A partly exposed tryptophan and two tyrosines, set among polar and basic side chains, pose a mixed chemical problem at this site on pig (Sus scrofa) ribonuclease K3. A binder must cover the aromatic rings while leaving the neighbouring polar groups paired or solvated. The nanobody variants below form a ranked series, each compared with the current lead. All structures and binding effects are computed predictions rather than measurements.

Target sequence: IPKNLTRAQWFTIQHIQPSPLQCNKAMNSVNNYTWHCKPQNTFLHDSFQDVATACNLPNITCKNGQNNCHQSAKPVSLTQCSFTGGNYPNCRYKDAAQYKFFIVACDPPQKGDPPYPFVPVHLDKII

Starting nanobody: DVQLVESGGGLVQPGGSLRLSCAASGFTFSDYDMGWFRQAPGKEREFIGAISWSDGKTYYAISERGRFTISRDNSKNTLYLQMNSLRPEDTAVYYCAAKHALYDSSGTPRFIMYWGQGTLVTVSS

The two are predicted to dock like this:
């Protein structure tokens, strides 16, 4: 996580893209922060506010065993970007548009986050 | 005014070594991640490696691992690239870069990146 960003801000940069996208262009916004071609990344085609409403739903267990995960109430449009080759800054990706539920981990907000009771900080998986 | 000025480039024989420097001014050097890139003739610019402002850890592109070493001296506002075992395919213009990320008070992400003008390295007999 870049040092000057909250976990929710980094989640937003990586996973929130309300409009449909092309991976080769959209991944620049992620990879520029790390100077690395991320192997796989999912963009949810919803607003941060709408994704954050999942944090109000019942807790479920995350992949890592923590209990702060929440599944979305409905499937959402999303794009999975999978690395196919190249070196930063010339990262190439395959696009896979899907309509699936997402599971996010949620924590209390940090300074600079919206004043919600909980905010998404990690995309755990799509189903 | 932000300036990144590379130096130390030149002609070197295969198998040789070269140390590049990048003198930085116009920003708080210790707050920025610093990195090296290169661009060979007719090729796209490519990442070599970087050094983090926060913990000083380095990260290298897989293809350059083991021959190149990045370091920084915050007291001199200078980034270094030590290149060993140079090969003709290392011939390129070498650029230093600086990056910084933040969210502004309105909640908008801001990403700042500065580039140097480059220094030519030629590896040839």
């Amino acid at each position: 996580i870049p040092k000057n960003l909250t976990r929710a801000q980094w989640f937003t940069i990586q996973h929130i893209q309300p409009s449909p996208l092309q991976c080769n262009k959209a991944m620049n916004s992620v990879n520029n922060y790390t100077w690395h071609c991320k192997p796989q990344n999912t963009f949810l085609h919803d607003s941060f506010q709408d994704v954050a409403t999942a944090c109000n739903l019942p807790n479920i267990t995350c992949k890592n065993g923590q209990n702060n995960c929440h599944q979305s109430a409905k499937p959402v449009s999303l794009t999975q970007c999978s690395f196919t080759g190249g070196n930063y800054p010339n990262c190439r990706y395959k696009d896979a548009a899907q309509y699936k539920f997402f599971i996010v981990a949620c924590d209390p907000p940090q300074k600079g986050d919206p004043p919600y009771p909980f905010v998404p900080v990690h995309l755990d998986k799509i189903i | 005014d932000v300036q990144l000025v590379e130096s130390g480039g030149g002609l070197v024989q295969p198998g040789g070594s070269l140390r590049l420097s990048c003198a930085a001014s116009g920003f708080t050097f210790s707050d920025y991640d610093m990195g090296w890139f290169r661009q060979a003739p007719g090729k796209e610019r490519e990442f070599i490696g970087a050094i983090s402002w926060s913990d000083g850890k380095t990260y290298y592109a897989i293809s350059e691992r083991g021959r190149f070493t990045i370091s920084r001296d915050n007291s001199k506002n200078t980034l270094y690239l030590q290149m060993n075992s140079l090969r003709p395919e290392d011939t390129a213009v070498y650029y230093c870069a600086a990056k910084h990320a933040l969210y502004d008070s309105s909640g908008t992400p801001r990403f700042i990146m500065y580039w140097g003008q480059g220094t030519l390295v030629t590896v040839s007999s």

Numbering is sequential along each chain, without an antibody scheme. Initially, binder framework residues F37 and F47 lie against target W35 and Y88, CDR2 reaches target K3, and CDR3 covers target Y33 and the N-terminal segment.

## Mutant 1

Under K99W, A101V and P109G, predicted affinity moves sharply downward. In the starting CDR3, K99 hydrogen-bonds to the target Y33 backbone and rests on target W35, A101 contacts target N4 and Y33, and P109 grazes that tyrosine. The mutant has no reliable pose, so no single mutation can be blamed.

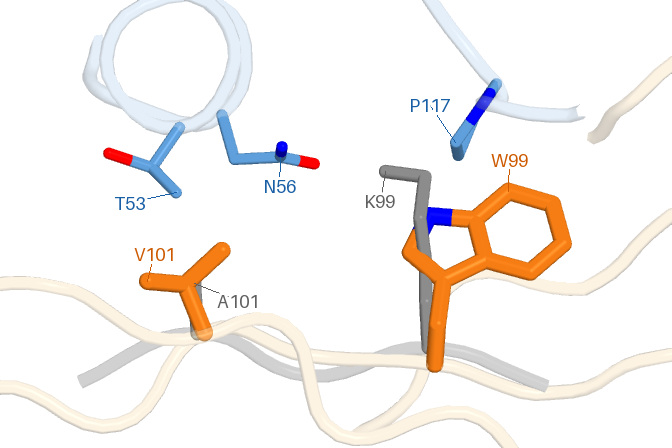
K99W and A101V near target T53, N56 and P117, with the old binder overlaid on the new pose (old side chains gray, new orange, target residues blue). In every panel, a dashed line is a polar contact in that particular model; some don't hold up in repeat predictions, and the text doesn't count them.

## Mutant 2

For the A101I, Y103I variant, modelled binding shows a large loss relative to the starting design. Binder A101 originally makes a backbone hydrogen bond to target N4, while Y103 covers target L5, Q9 and I13. Two branched side chains may fit poorly in this background, but their placement is uncertain.

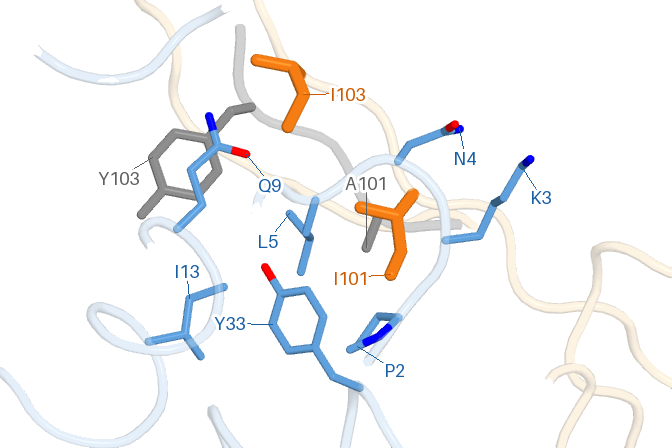
A101I and Y103I beside target N4, L5, Q9, I13 and Y33.

## Mutant 3

If the binder takes on W53L, H100V and P109G, its engagement is predicted to be severely impaired. Beforehand, W53 lies against target K3, while H100 and P109 only skim target N4 and Y33, respectively. No dependable pose results. Replacing proline with glycine might loosen CDR3, here and in mutant 1, but that mutation is never isolated.

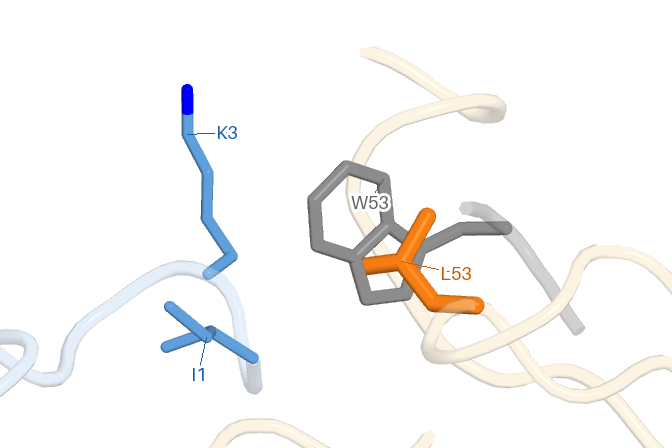
W53L near target I1 and K3, with the old binder overlaid on the new pose.

## Mutant 4

Under H100K and L102R, computed affinity moves upward, and this mutant becomes the current lead. Binder position 100 gives up a marginal contact with target N4, and R102 grazes target N4 and L5 as leucine does. Neighbouring K99 gains packing against target Y33, suggesting an indirect effect on the loop.

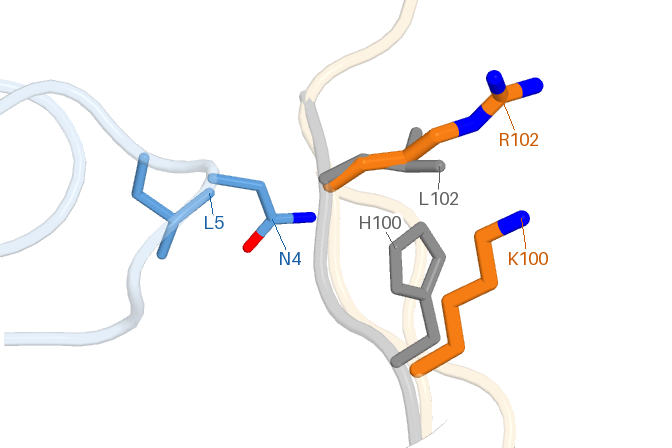
H100K and L102R beside target N4 and L5.

## Mutant 5

Binding is modelled for F111S, and the result is a loss relative to the current lead. Binder F111 covers target N32 and Y33, whereas serine contacts only Y33, adding a backbone hydrogen bond. Further hydrogen bonds appear elsewhere, but apparently do not repay the lost hydrophobic surface.

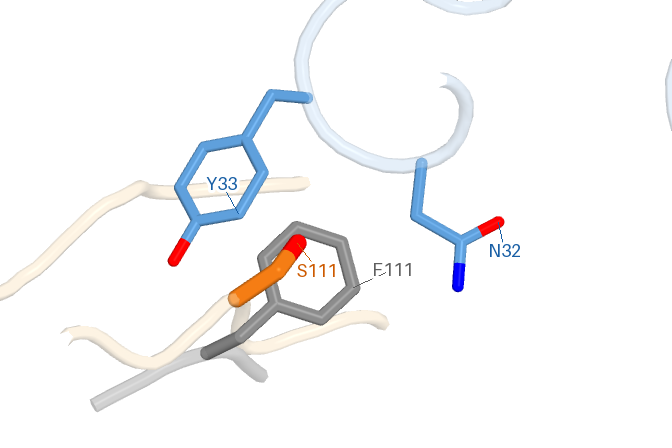
F111S beside target N32 and Y33.

## Mutant 6

With M34I, G35Y and A101Q, engagement is expected to be greatly impaired. Binder M34 and G35 sit at the edge of target W35, and A101 lies against target Y33. Tyrosine in place of glycine could crowd the tryptophan, although the new pose is too uncertain to show this.

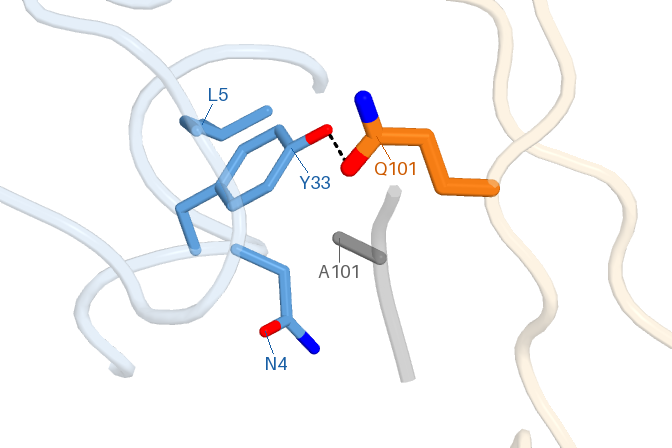
A101Q beside target N4, L5 and Y33.

## Mutant 7

Under D33W, G35F and W53H, predicted affinity falls steeply. In the current lead, D33 and G35 of CDR1 lightly contact target W35, and W53 brushes target N4. The mutant cannot be placed with confidence; added bulk around the target tryptophan is again a plausible cause.

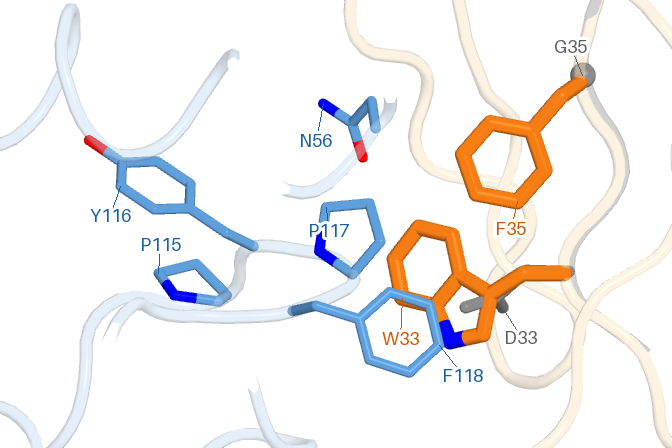
D33W and G35F near target N56, Y116, P117 and F118, with the old binder overlaid on the new pose.

## Mutant 8

For K99S, computed binding shows a large loss against the current lead. Binder K99 hydrogen-bonds to the target Y33 backbone and lays its long chain against target Y33 and W35. Serine is probably too short for either role, and no trustworthy pose remains.

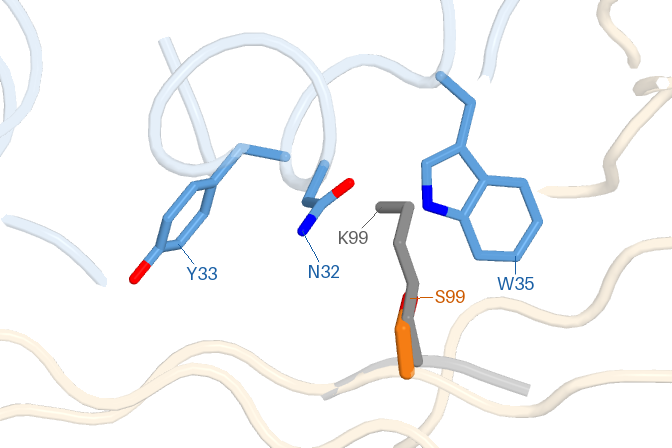
K99S beside target N32, Y33 and W35.

## Mutant 9

If the binder takes on F111L, its predicted engagement is enhanced, and the mutation is carried forward. Leucine keeps the phenylalanine's contacts with target N32 and Y33, although binder Y103 leaves target I13. Taken with F111S, this suggests a need for hydrophobic bulk that need not be aromatic. The contacts alone do not explain leucine's advantage.

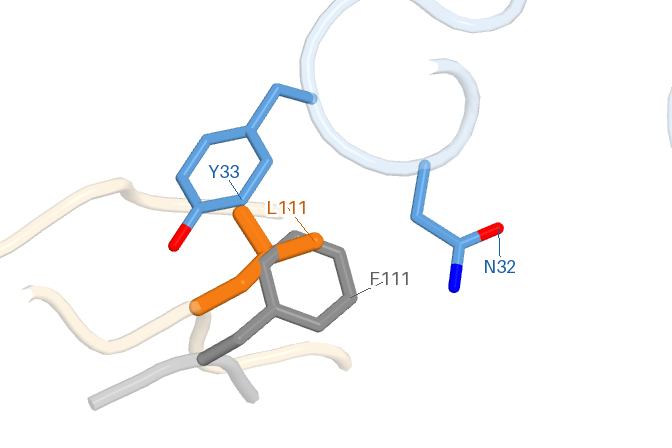
F111L beside target N32 and Y33.

## Mutant 10

Under S52D, A101I and Y103I, modelled affinity rises, and all three enter the current lead. Binder position 52, previously without a stable contact, forms a salt bridge with target K3. I101 stays against target L5 and Y33 but loses the backbone hydrogen bond to N4. I103 gives up the tyrosine's hold on target Q9 and G112, while binder P109 settles onto target L5 and Q9 and binder E44 pairs with target R92.

The same isoleucines fare badly in mutant 2, so their effect appears to depend on S52D, the mutations already retained, or both.

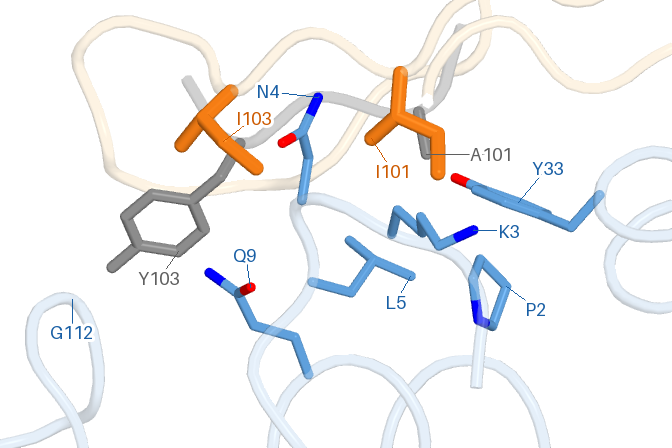
A101I and Y103I beside target N4, L5, Q9, Y33 and G112.

## Mutant 11

Binding is computed for P109H, and the result is approximate parity with the current lead, which is kept. Proline lies against target L5, Q9 and I13. Histidine leaves I13 but hydrogen-bonds to target Q9 and the N4 backbone, apparently an even exchange.

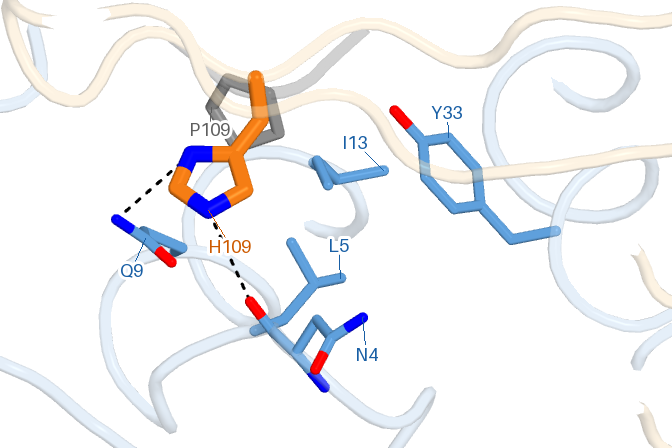
P109H beside target N4, L5, Q9 and I13.

## Mutant 12

With D52E and K99R, engagement is predicted to be preserved, and neither is adopted. Glutamate maintains the salt bridge to target K3. Arginine keeps the lysine's contacts with target Y33 and W35 and adds a hydrogen bond to the target N32 backbone. Both mutations conserve charge, which may explain the tolerance.

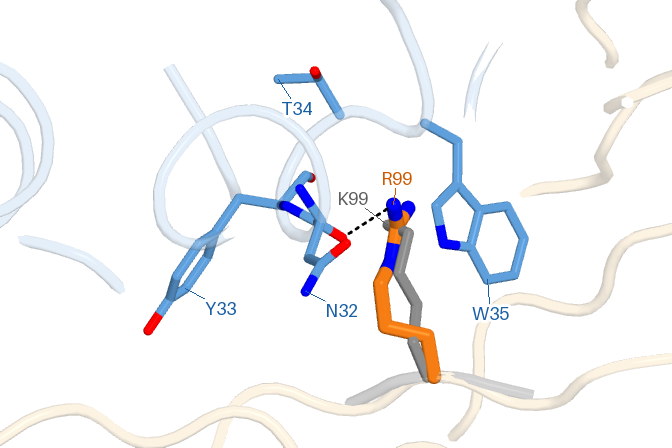
K99R beside target N32, Y33, T34 and W35.

## Mutant 13

Under G35L, D52V and A98W, computed affinity drops sharply. Binder L35 and V52 now press on target W35, while W98 finds no lasting partner. The salt bridges from binder positions 52 and 44 disappear, F37 leaves target W35, and F47 loses its backbone hydrogen bond to target Y88. Framework docking thus seems disturbed, and a new salt bridge from binder D31 to target K3 does not compensate.

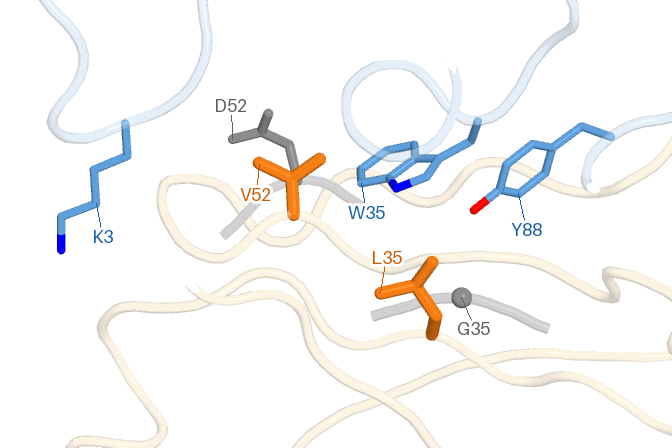
G35L and D52V beside target K3, W35 and Y88.

## Mutant 14

For K99R, I103V and M113T, predicted binding is about level with the current lead, which stands. R99 adds contacts with target N32 and T34, and V103 remains as peripheral as isoleucine. T113 loses the methionine's contact with target N32, and binder E44 releases target R92, so gains and losses may cancel.

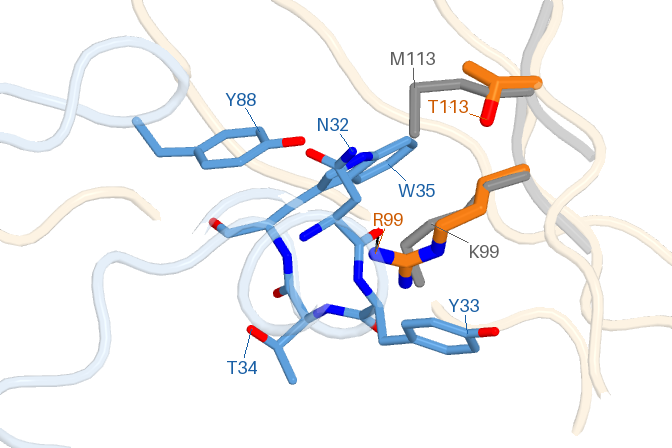
K99R and M113T beside target N32, Y33, T34 and W35.

## Mutant 15

If the binder takes on I103R and M113Q, its modelled engagement is preserved, leaving the current lead in place. Position 103 goes from glancing contact to hydrogen bonds with target Q9 and the N4 backbone. Q113 trades packing on target N32 for a hydrogen bond to target W35. These bonds may only repay the cost of displacing water.

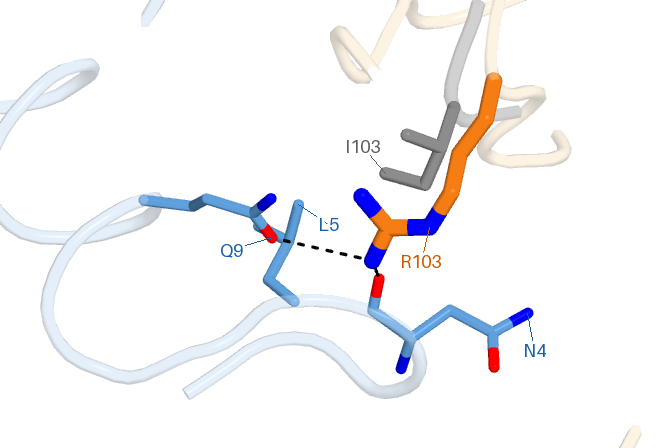
I103R beside target N4, L5 and Q9.

## Mutant 16

Under K99R, I101V and M113E, predicted affinity hardly moves, and none is retained. R99 again reaches the target N32 backbone, V101 adds target N4 to the contacts with L5 and Y33, and E113 leaves target N32 to hydrogen-bond with W35. Loss of the bridge from binder E44 to target R92 may offset these additions.

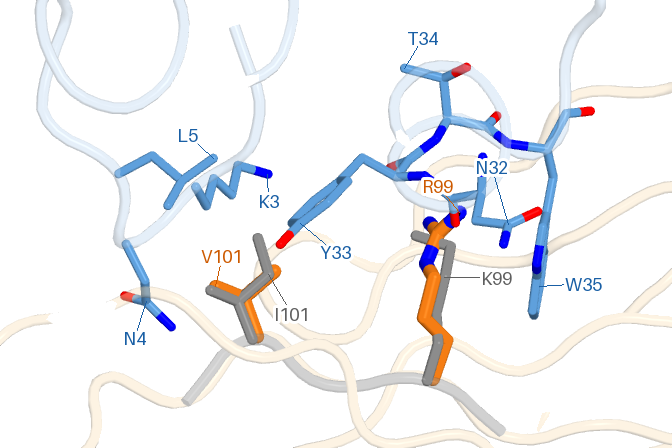
I101V and K99R beside target N4, L5, N32, Y33 and W35.

## Mutant 17

Binding is modelled for I101V with M113Q, and the result is near parity, so the current lead stays. V101 recovers the backbone hydrogen bond to target N4, and Q113 bonds to target W35. Binder D52, S54 and D55 lose their polar links to target K3 as W53 comes to rest against it, suggesting that those links are replaceable.

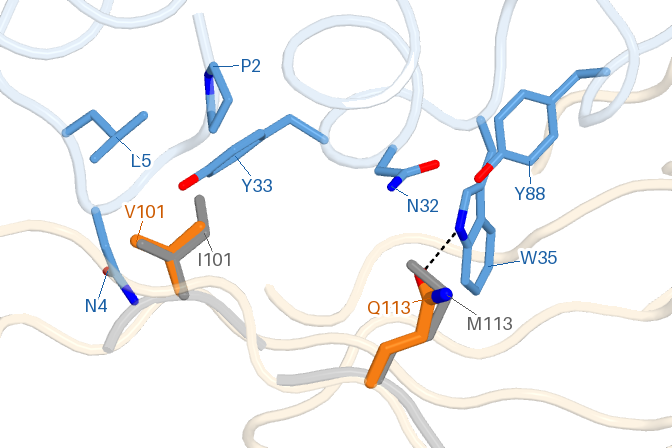
I101V and M113Q beside target N4, L5, Y33 and W35.

## What the predictions favor

The best design is mutant 10, carrying S52D, H100K, A101I, L102R, Y103I and F111L. Its predicted binding is far better than that of the start, and its interface is modelled with confidence.

Final nanobody: DVQLVESGGGLVQPGGSLRLSCAASGFTFSDYDMGWFRQAPGKEREFIGAIDWSDGKTYYAISERGRFTISRDNSKNTLYLQMNSLRPEDTAVYYCAAKKIRIDSSGTPRLIMYWGQGTLVTVSS

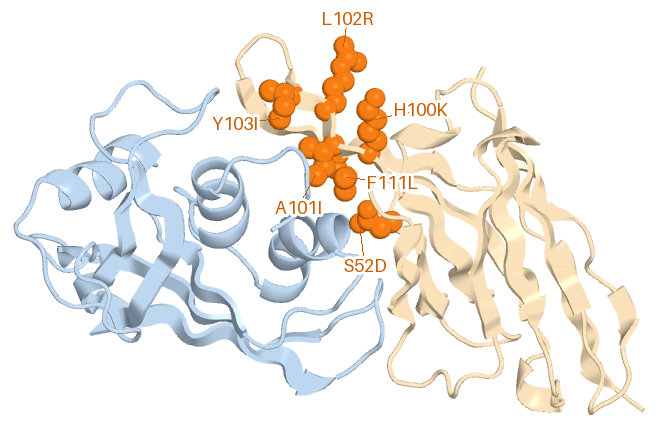
The final complex, with the target pale blue, the binder pale orange and side chains that differ from the start as orange spheres.

The predictions favor a binder that surrounds target W35 with aromatic F37 and F47, small A50 and A97, and a long basic residue at 99 that also reaches the target Y33 backbone. The two phenylalanines additionally cover target Y88, though neither is varied here. Target N32 and Y33 are best served by leucine among the residues tried at binder position 111. In the final background, isoleucine or valine at 101 suits target L5 and Y33, and an acid at 52 complements target K3, although that salt bridge appears dispensable.

Binder positions 103, 109 and 113 accept polar residues there, with no net predicted gain from the added hydrogen bonds. The models disfavor serine at 99 or 111, and every combination that enlarges binder G35, puts tryptophan at 99 or puts glycine at 109 fares far worse.